Nanobody replacements against a Caenorhabditis SCP domain-containing protein

The surface that the nanobody covers on this Caenorhabditis SCP domain-containing protein is mostly helical, with strands and loops alongside, and mixes aromatic and aliphatic side chains with polar and charged ones. All structures and binding effects here come from computation rather than measurement.

Target sequence: MYFGIALLLSVFQLVVHAQFRANTQQFIVDIHNTFRSKVAKGTYVAQGITKPAGSNILKMKWDSTLAASAQAYVNTCPSVHSNTPGVGESIYTRGTTLPIAGLDVYGGAAAVAWEQEFQRFGWASNIFTMANAYPTDTTTAHATQMAWATTGLVGCGVKNCGPDPQQPIYNRAMVVCHYKSLGNILNQQIYKSGATCSECPAGTSCEAATGLCA

Starting nanobody: EVQLLESGGGEVQPGGSLRLSCAASGFTSGNYLMSWYRQAPGKQREWVSYIVSDGLSLYAESVKGRFTISRDNAKNTLYLQMSSLRAEDTAVYYCAKDGESGTPDGLDSFFEVWGQGTLVTVKP

A model of the two together, with the target as the first chain:
């Protein structure tokens, strides 16, 4: 009797955190790596321009430390970046007139929206500049972080942030992703163009199926 | 004009199967995140599944393993294959196109385009 009650309470306590379930964590990673694989293989097309193959693109993995830091930040329902040193950061807000009943849906929605920046606004240069970040209504800076070859780790959090103070008919779901090594370094290459996997970083080797350094 | 038209709803016995269709017009649906939602009588509309532009898909826990989302880009059509249907699956099912996002401050307003819905009734 008491042993069974204690076990049930432990299970309920594990579900109280507003964070992505394991299958959503994998889904977010899969979106990143599917996109990165297209870039690595030279098959990614944005606004009619096929991007050259990538020689050094790491396969991303989920990182629980980054996810915890992203979750801690998104719990504040932020309107600005955290300025966490050494960490890349992307923030997504979804406004909807529907109730926010489940949060897992927003992980994929955020990643898709960020990658779509290249489709909407183009990807001309392989060098990250302020033109990727500004003007802010045409930013591709979330997409460049997703493409950043030397970023091997990602972790994300999600929060139901309640009604928008400016437009209260909209409920807000927010997603924060943290990345390491951080990308979006001014005047650096987003990735090295060249034969797929030909310059994989030390300690990694080519995963032939994806063209990513793993 | 972006339009979505659901079809394929009907009555079914518990344990049965149905395939819902969503015909898209006015845009290339394969370029967007496309979703299924449902609304049971007296309840709020809830998310069921989506498929992203590169074909990856995600499901609500209540339908995982029973429902399959897919699309046919040549027909510009989204599908929901439903199996092992239960009484609690009774609802109007809606397809939705994901809106645009990407405001730099992370406060993007995101508005789906919705179809009219198709009724699925699983008999008690």
């Amino acid at each position: 009797m008491y042993f069974g009650i204690a076990l049930l309470l432990s299970v309920f306590q594990l579900v109280v955190h507003a964070q992505f379930r394991a299958n959503t964590q994998q889904f977010i990673v899969d979106i990143h790596n599917t996109f990165r694989s297209k870039v690595a293989k030279g098959t990614y097309v944005a606004q009619g321009i096929t991007k050259p193959a990538g020689s050094n693109i790491l396969k991303m993995k989920w990182d629980s430390t980054l996810a915890a830091s992203a979750q801690a930040y998104v719990n504040t329902c932020p309107s600005v970046h955290s300025n966490t040193p050494g960490v890349g950061e992307s923030i997504y807000t979804r406004g909807t007139t529907l109730p926010i009943a489940g949060l897992d849906v927003y992980g994929g929605a955020a990643a898709v929206a960020w990658e779509q920046e290249f489709q909407r606004f183009g990807w001309a240069s392989n060098i990250f500049t302020m033109a990727n970040a500004y003007p802010t209504d045409t930013t591709t800076a979330h997409a460049t972080q997703m493409a950043w070859a030397t970023t091997g780790l990602v972790g994300c959090g999600v929060k139901n942030c309640g009604p928008d103070p400016q437009q209260p008919i909209y409920n807000r779901a927010m997603v924060v992703c943290h990345y390491k090594s951080l990308g979006n370094i001014l005047n650096q290459q987003i990735y090295k163009s060249g034969a797929t996997c030909s310059e994989c970083p030390a300690g990694t080797s080519c995963e032939a199926a994806t063209g990513l350094c793993a | 004009e972006v339009q979505l038209l659901e079809s394929g709803g009907g009555e079914v016995q518990p344990g049965g199967s149905l395939r819902l269709s969503c015909a898209a017009s006015g845009f290339t649906s394969g370029n967007y995140l496309m979703s299924w939602y449902r609304q049971a009588p007296g309840k709020q509309r809830e998310w069921v599944s989506y498929i992203v532009s590169d074909g990856l898909s995600l499901y609500a826990e209540s339908v995982k393993g029973r429902f399959t989302i897919s699309r046919d880009n040549a027909k510009n059509t989204l599908y929901l294959q439903m199996s092992s249907l239960r009484a609690e699956d009774t609802a109007v099912y809606y397809c939705a196109k994901d809106g645009e996002s990407g405001t730099p401050d992370g406060l993007d307003s995101f508005f789906e385009v919705w179809g009219q819905g198709t009724l699925v009734t699983v008999k008690p």

Numbering is sequential along each chain and follows no antibody scheme. Each step is compared with the working design, the best so far, which at first is the starting nanobody.

Step 1. D108P versus the working design: predicted binding is worse. Binder Asp108, in CDR3, only grazes target Thr93 and Gly95, yet with proline the complex cannot be modelled reliably. So little contact is at stake that the cause may lie in proline restricting the loop's backbone.

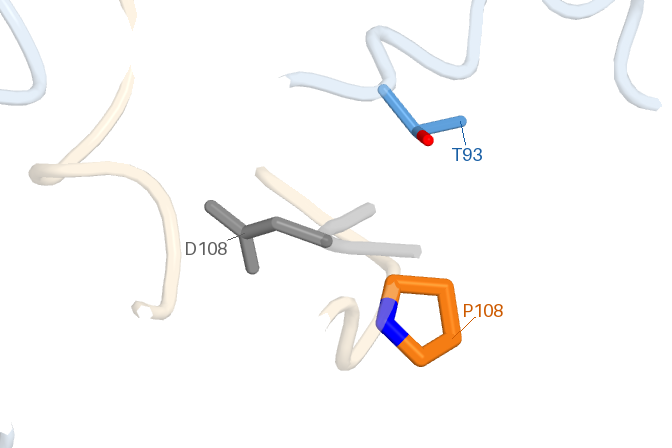
D108P laid onto the earlier pose near target Thr93, with the old side chain gray, the new one orange and the target blue. Here and below, any dashes link polar atoms that lie close in one sampled model; the text counts only contacts that most of the models share.

Step 2. The G99F and L107D variant shows improved predicted binding. In CDR3, Gly99 has no stable partner, whereas Phe99 lies against target Arg94, as aromatic rings often do with arginine. Binder Asp107 gives up the leucine's contact with target Thr93, and binder Val52 loses target Phe27. Neither replacement can be credited alone, and both are carried forward.

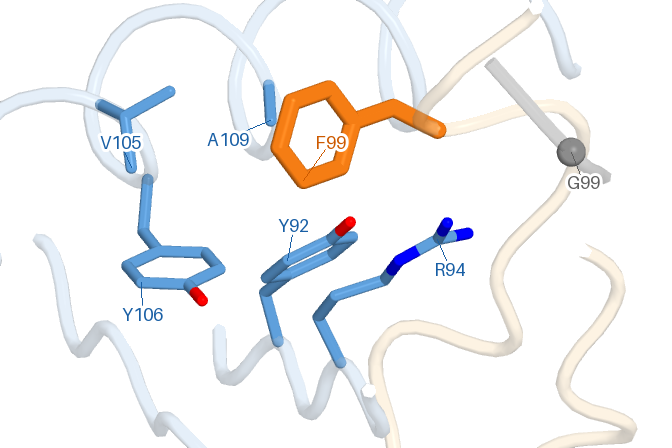
G99F, with the old binder laid onto the new pose, among target Tyr92, Arg94, Val105, Tyr106 and Ala109.

Step 3. In the L58N and D98M variant, the predicted interaction is greatly weakened. Leu58 in CDR2 rests on target Phe27, and Asp98 in CDR3 forms a salt bridge with target Arg94. The variant has no dependable pose. Losing either the hydrophobic contact or the charge pair could be responsible, and neither replacement is kept.

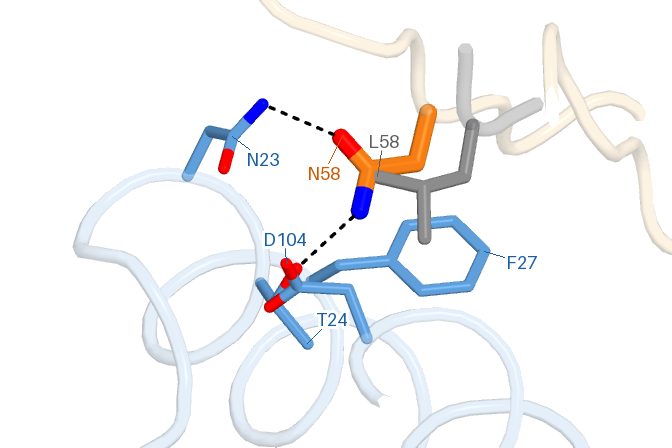
L58N near target Asn23, Thr24, Phe27 and Asp104.

Step 4. Introduced into the binder, L56I severely compromises predicted affinity. Leu56 in CDR2 nestles against Phe27, Asp30 and Ile31 on a target helix, while the isoleucine variant cannot be placed with confidence. Both side chains are hydrophobic and equal in size, which suggests that branching next to the backbone fits poorly here. Leucine stays.

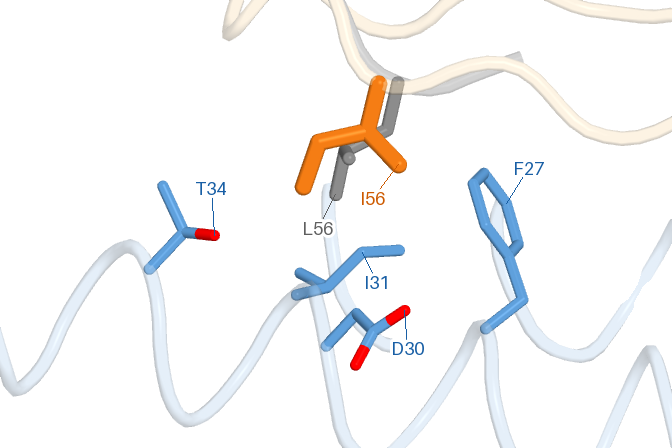
L56I beside target Phe27, Asp30, Ile31 and Thr34.

Step 5. Y50W with S57G versus the working design: predicted binding is far worse. In CDR2, Tyr50 contacts target Phe27 and Val105 and hydrogen-bonds to the target backbone at Val105 and Gly108, while binder Ser57 only brushes Phe27. No reliable pose emerges for the variant, which is dropped. Tryptophan's bulk and lack of a hydroxyl are plausible causes, though glycine may also loosen the loop.

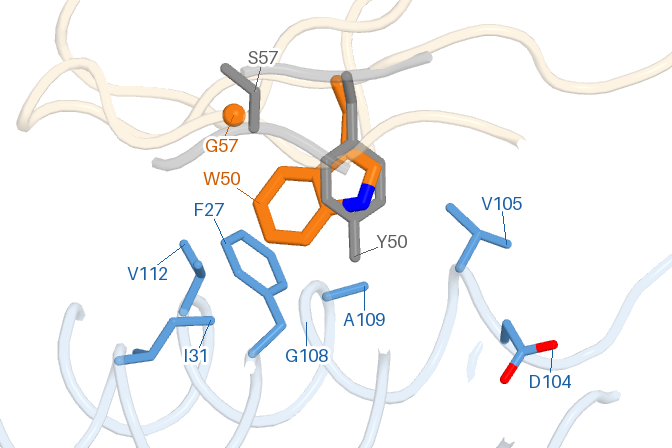
Y50W and S57G with target Phe27, Ile31, Val105, Gly108 and Ala109.

Step 6. The S57Y and F99D variant shows essentially unchanged predicted binding. Binder Tyr57, like the serine, makes little contact with target Phe27. Binder Asp99 only skims target Arg94, where the phenylalanine sits closely. Charge attraction might offset the lost packing, or the tyrosine might compensate, but the contacts do not settle it. The working design stands.

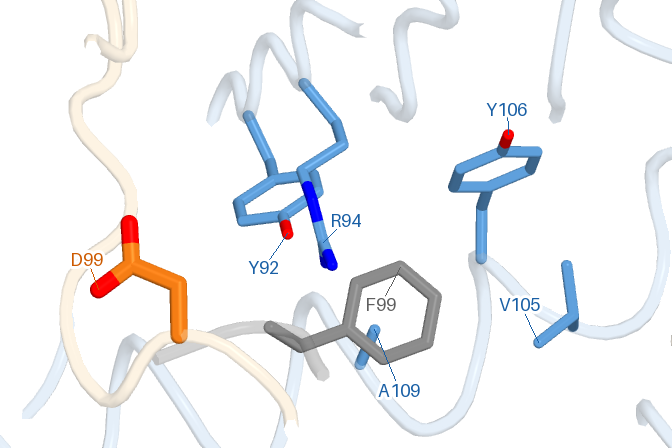
F99D among target Tyr92, Arg94, Val105, Tyr106 and Ala109.

Step 7. In the V52Y variant, the modelled interaction is much weaker. Val52 in CDR2 meets Val112 on a target helix, a pairing of small hydrophobic groups. With tyrosine the binder's placement becomes uncertain, probably because the ring has too little room. The replacement is discarded.

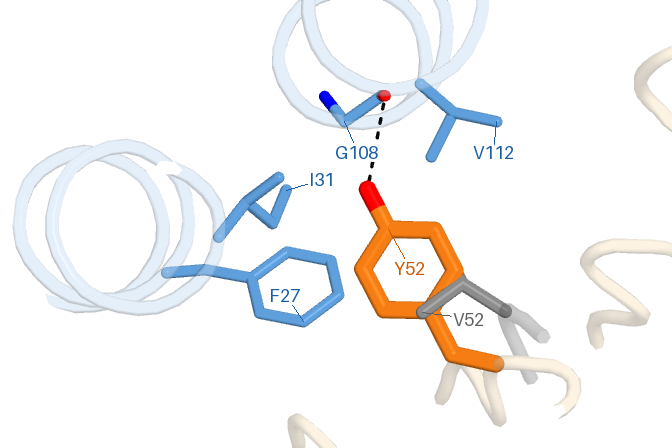
V52Y near target Phe27, Ile31, Gly108 and Val112.

Step 8. Introduced together, S101Y and F110N sharply reduce expected affinity. In CDR3, Ser101 makes only glancing contact with target Arg120, and Phe110 leans on target Tyr170. The variant yields no trustworthy pose and is set aside. Loss of the aromatic pairing, added bulk at binder position 101, or both may be to blame.

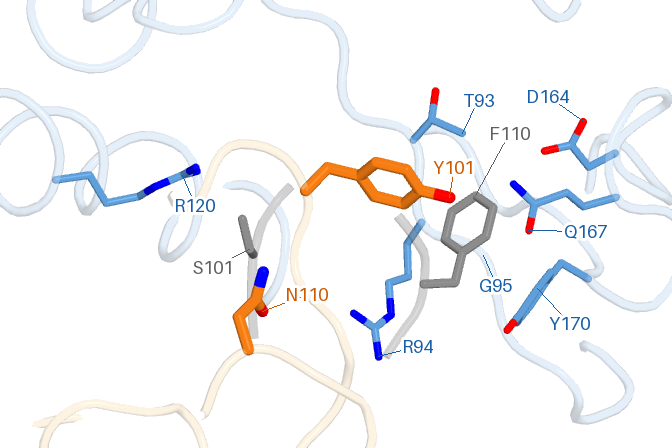
S101Y and F110N laid onto the earlier pose, with target Arg94, Arg120 and Tyr170.

Step 9. S53Y with D107L versus the working design: predicted binding is worse. Ser53 in CDR2 hardly reaches target Gln116, whereas Tyr53 lies against target Glu115 and hydrogen-bonds to it. Binder Leu107, unlike the aspartate, contacts target Thr93, Asp164 and Arg172. Further gains include a salt bridge from binder Glu100 to target Arg120. These richer contacts do not explain the decline, and the pair is not kept.

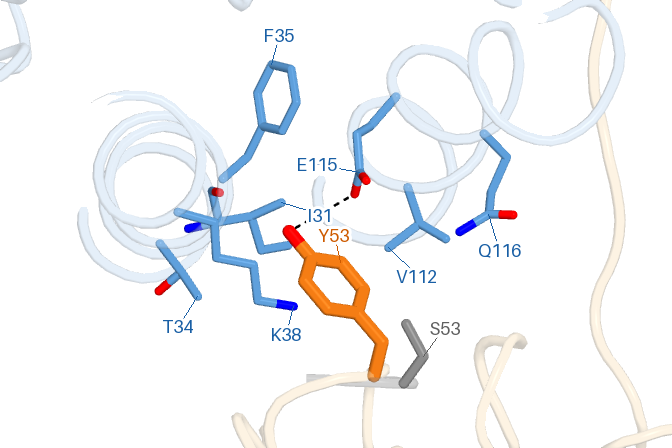
S53Y with target Thr34, Lys38, Val112, Glu115 and Gln116.

Step 10. The E112P variant shows improved binding in the prediction. Glu112 in CDR3 lightly touches target Arg94 and Thr96, and proline keeps only the faint Arg94 contact. Elsewhere, framework Glu61 comes against target Arg21. Proline may steady the end of CDR3 in a useful shape, since it adds no contact itself. It joins the working design.

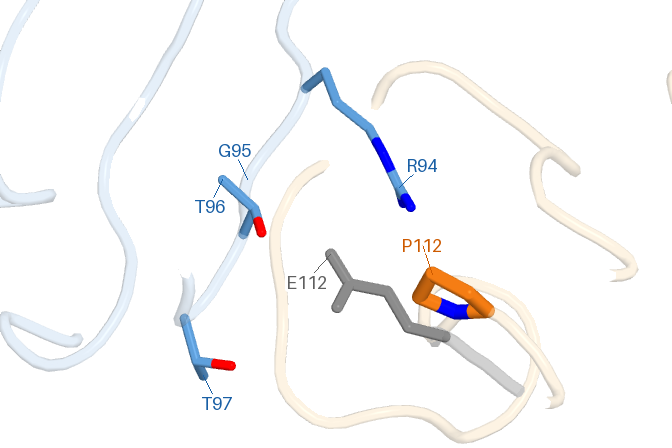
E112P near target Arg94, Gly95, Thr96 and Thr97.

Step 11. In the L56I variant of the updated working design, the predicted interaction is again greatly weakened. Binder Leu56 still sits against target Phe27, Asp30 and Ile31, and isoleucine again leaves the pose unresolved. The repeat supports a need for leucine's particular shape, and leucine is retained.

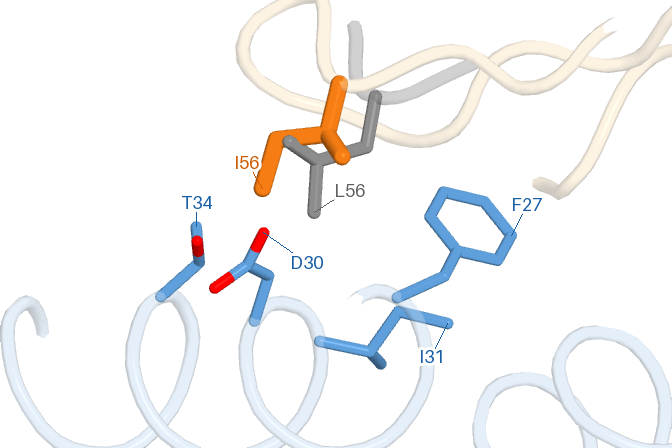
L56I with target Phe27, Asp30, Ile31 and Thr34.

Step 12. Introduced into the binder, F99L and D105T give a far lower computed affinity. Binder Phe99 contacts target Arg94 and Ala109, and leucine holds neither. CDR3 position 105 has no lasting contact before or after, while binder Leu58 gains target Thr24. Losing the ring may matter, but it cannot be the whole explanation, since aspartate is tolerated there in step 6. Both replacements are dropped.

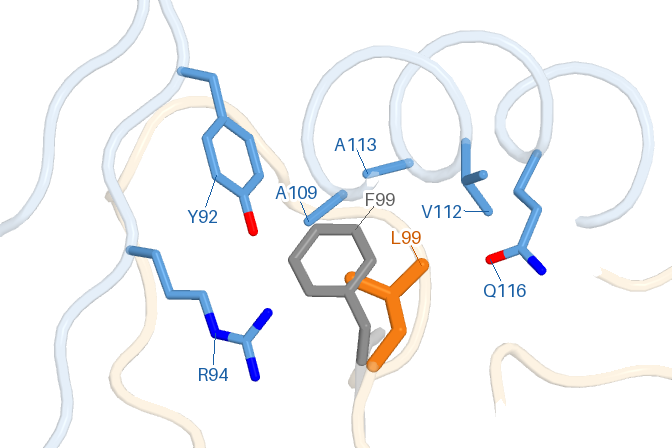
F99L among target Tyr92, Arg94, Ala109, Val112 and Gln116.

Step 13. V52T with G106D versus the working design: predicted binding is better. Binder Thr52, close to valine in shape but bearing a hydroxyl, keeps the contact with target Val112. Neither glycine nor aspartate at CDR3 position 106 engages the target consistently, and binder Asp98 loses its salt bridge to target Arg94. The contacts leave the gain unexplained. Both replacements are carried forward.

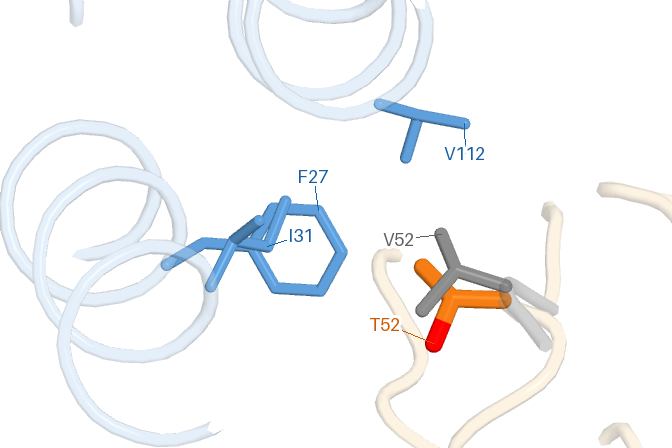
V52T near target Phe27, Ile31 and Val112.

Step 14. The P104K and F111Y variant shows about the same predicted binding. In CDR3, Pro104 rests against target Arg120, whereas lysine only grazes target Arg120 and Asp137. Either ring at binder position 111 just brushes target Tyr170. Binder Glu61 loses its salt bridge to target Arg21. These contacts may contribute little, or the effects may cancel. The working design is unchanged.

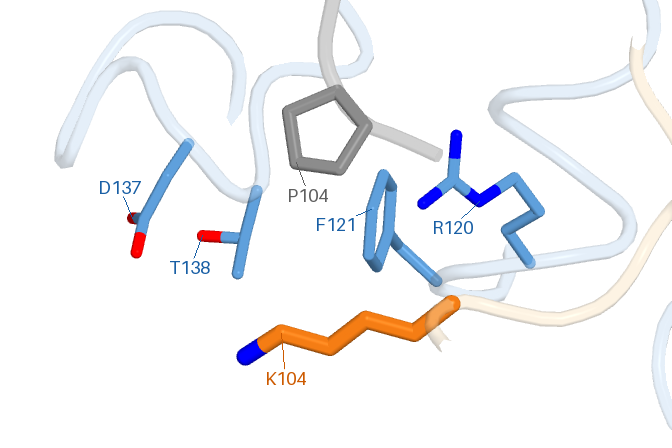
P104K, with the old binder laid onto the new pose, near target Arg120, Phe121, Asp137 and Thr138.

Step 15. In the S109D variant, the modelled interaction is preserved. Ser109 in CDR3 has no regular partner, and Asp109 adds a backbone hydrogen bond to target Arg94. Such a bond may do little more than replace one with water. The replacement is not adopted.

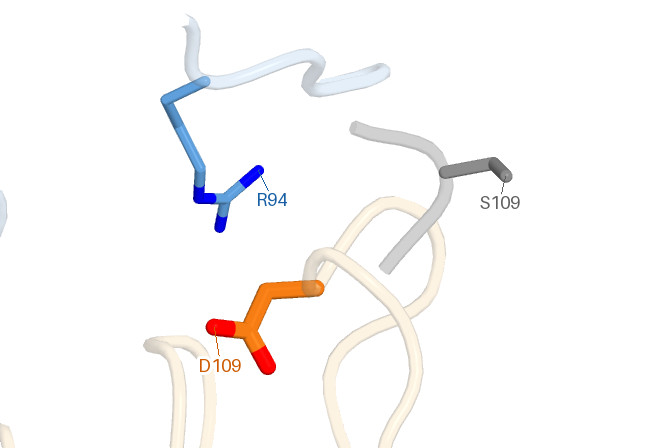
S109D, with the old binder laid onto the new pose, beside target Arg94.

Step 16. Introduced together, L58N and F111I severely compromise predicted affinity. Binder Asn58 keeps leucine's contact with target Phe27 and adds hydrogen bonds to target Asn23 and Thr24, while binder Ile111 loses a faint contact with target Tyr170. Binder Asp98 regains its salt bridge, among other gains, but binder Leu33 loses target Val112 and binder Tyr50 its bond to the backbone of target Ala109. As in step 3, asparagine may be a poor partner for Phe27, though neither step isolates it. The pair is dropped.

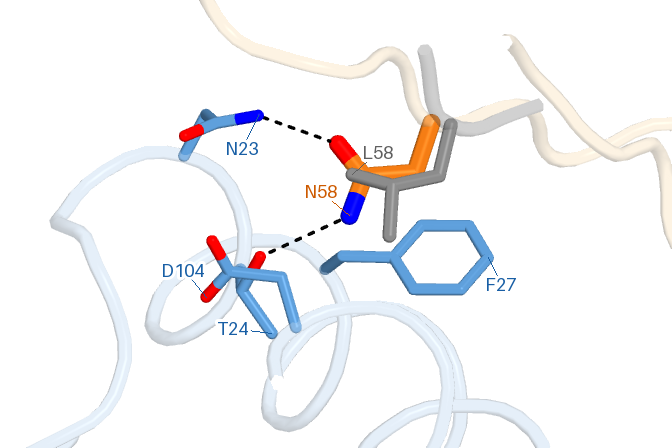
L58N with target Asn23, Thr24, Phe27 and Asp104.

The best design overall is that of step 13, carrying V52T, G99F, G106D, L107D and E112P. It is predicted to bind far better than the start, with a confidently modelled interface.

Final sequence: EVQLLESGGGEVQPGGSLRLSCAASGFTSGNYLMSWYRQAPGKQREWVSYITSDGLSLYAESVKGRFTISRDNAKNTLYLQMSSLRAEDTAVYYCAKDFESGTPDDDDSFFPVWGQGTLVTVKP

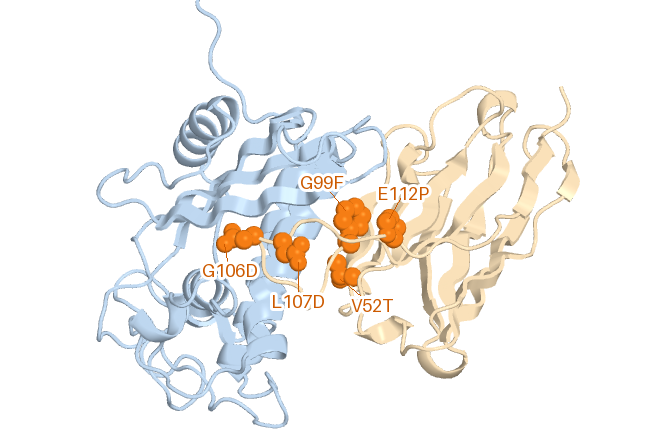
The whole final complex, with the target pale blue, the binder pale orange and the side chains that differ from the start as orange spheres.

On this target, the predictions favor a closely fitted CDR2 over the hydrophobic helical patch around target Phe27. In the binder, that means leucine at 56, probably leucine at 58, and a compact side chain such as threonine or valine at 52, facing target Val112. Tyrosine appears to suit binder position 50, where it combines packing with hydrogen bonds to the target backbone at Val105, Gly108 and Ala109. Binder Leu33, Trp47 and Trp114, never varied, add hydrophobic contacts with target Val112, Val105 and Leu98, respectively.

In CDR3, the predictions favor proline at 112, the only gain traced to a single replacement. Binder Phe99 covers target Arg94, Val105, Tyr106 and Ala109, although a ring is not shown to be essential, and binder Asp98 makes a backbone hydrogen bond to the same arginine. The aspartates at binder positions 106 and 107 belong to favored pairs but have no clear interface role.

The predictions disfavor isoleucine at binder position 56, a large ring at 52 and proline at 108, as well as the tested pairs containing Y50W, S53Y, L58N, F99L or F110N. They favor preserving the snug fit on the helices over simply adding contacts or hydrogen bonds around it.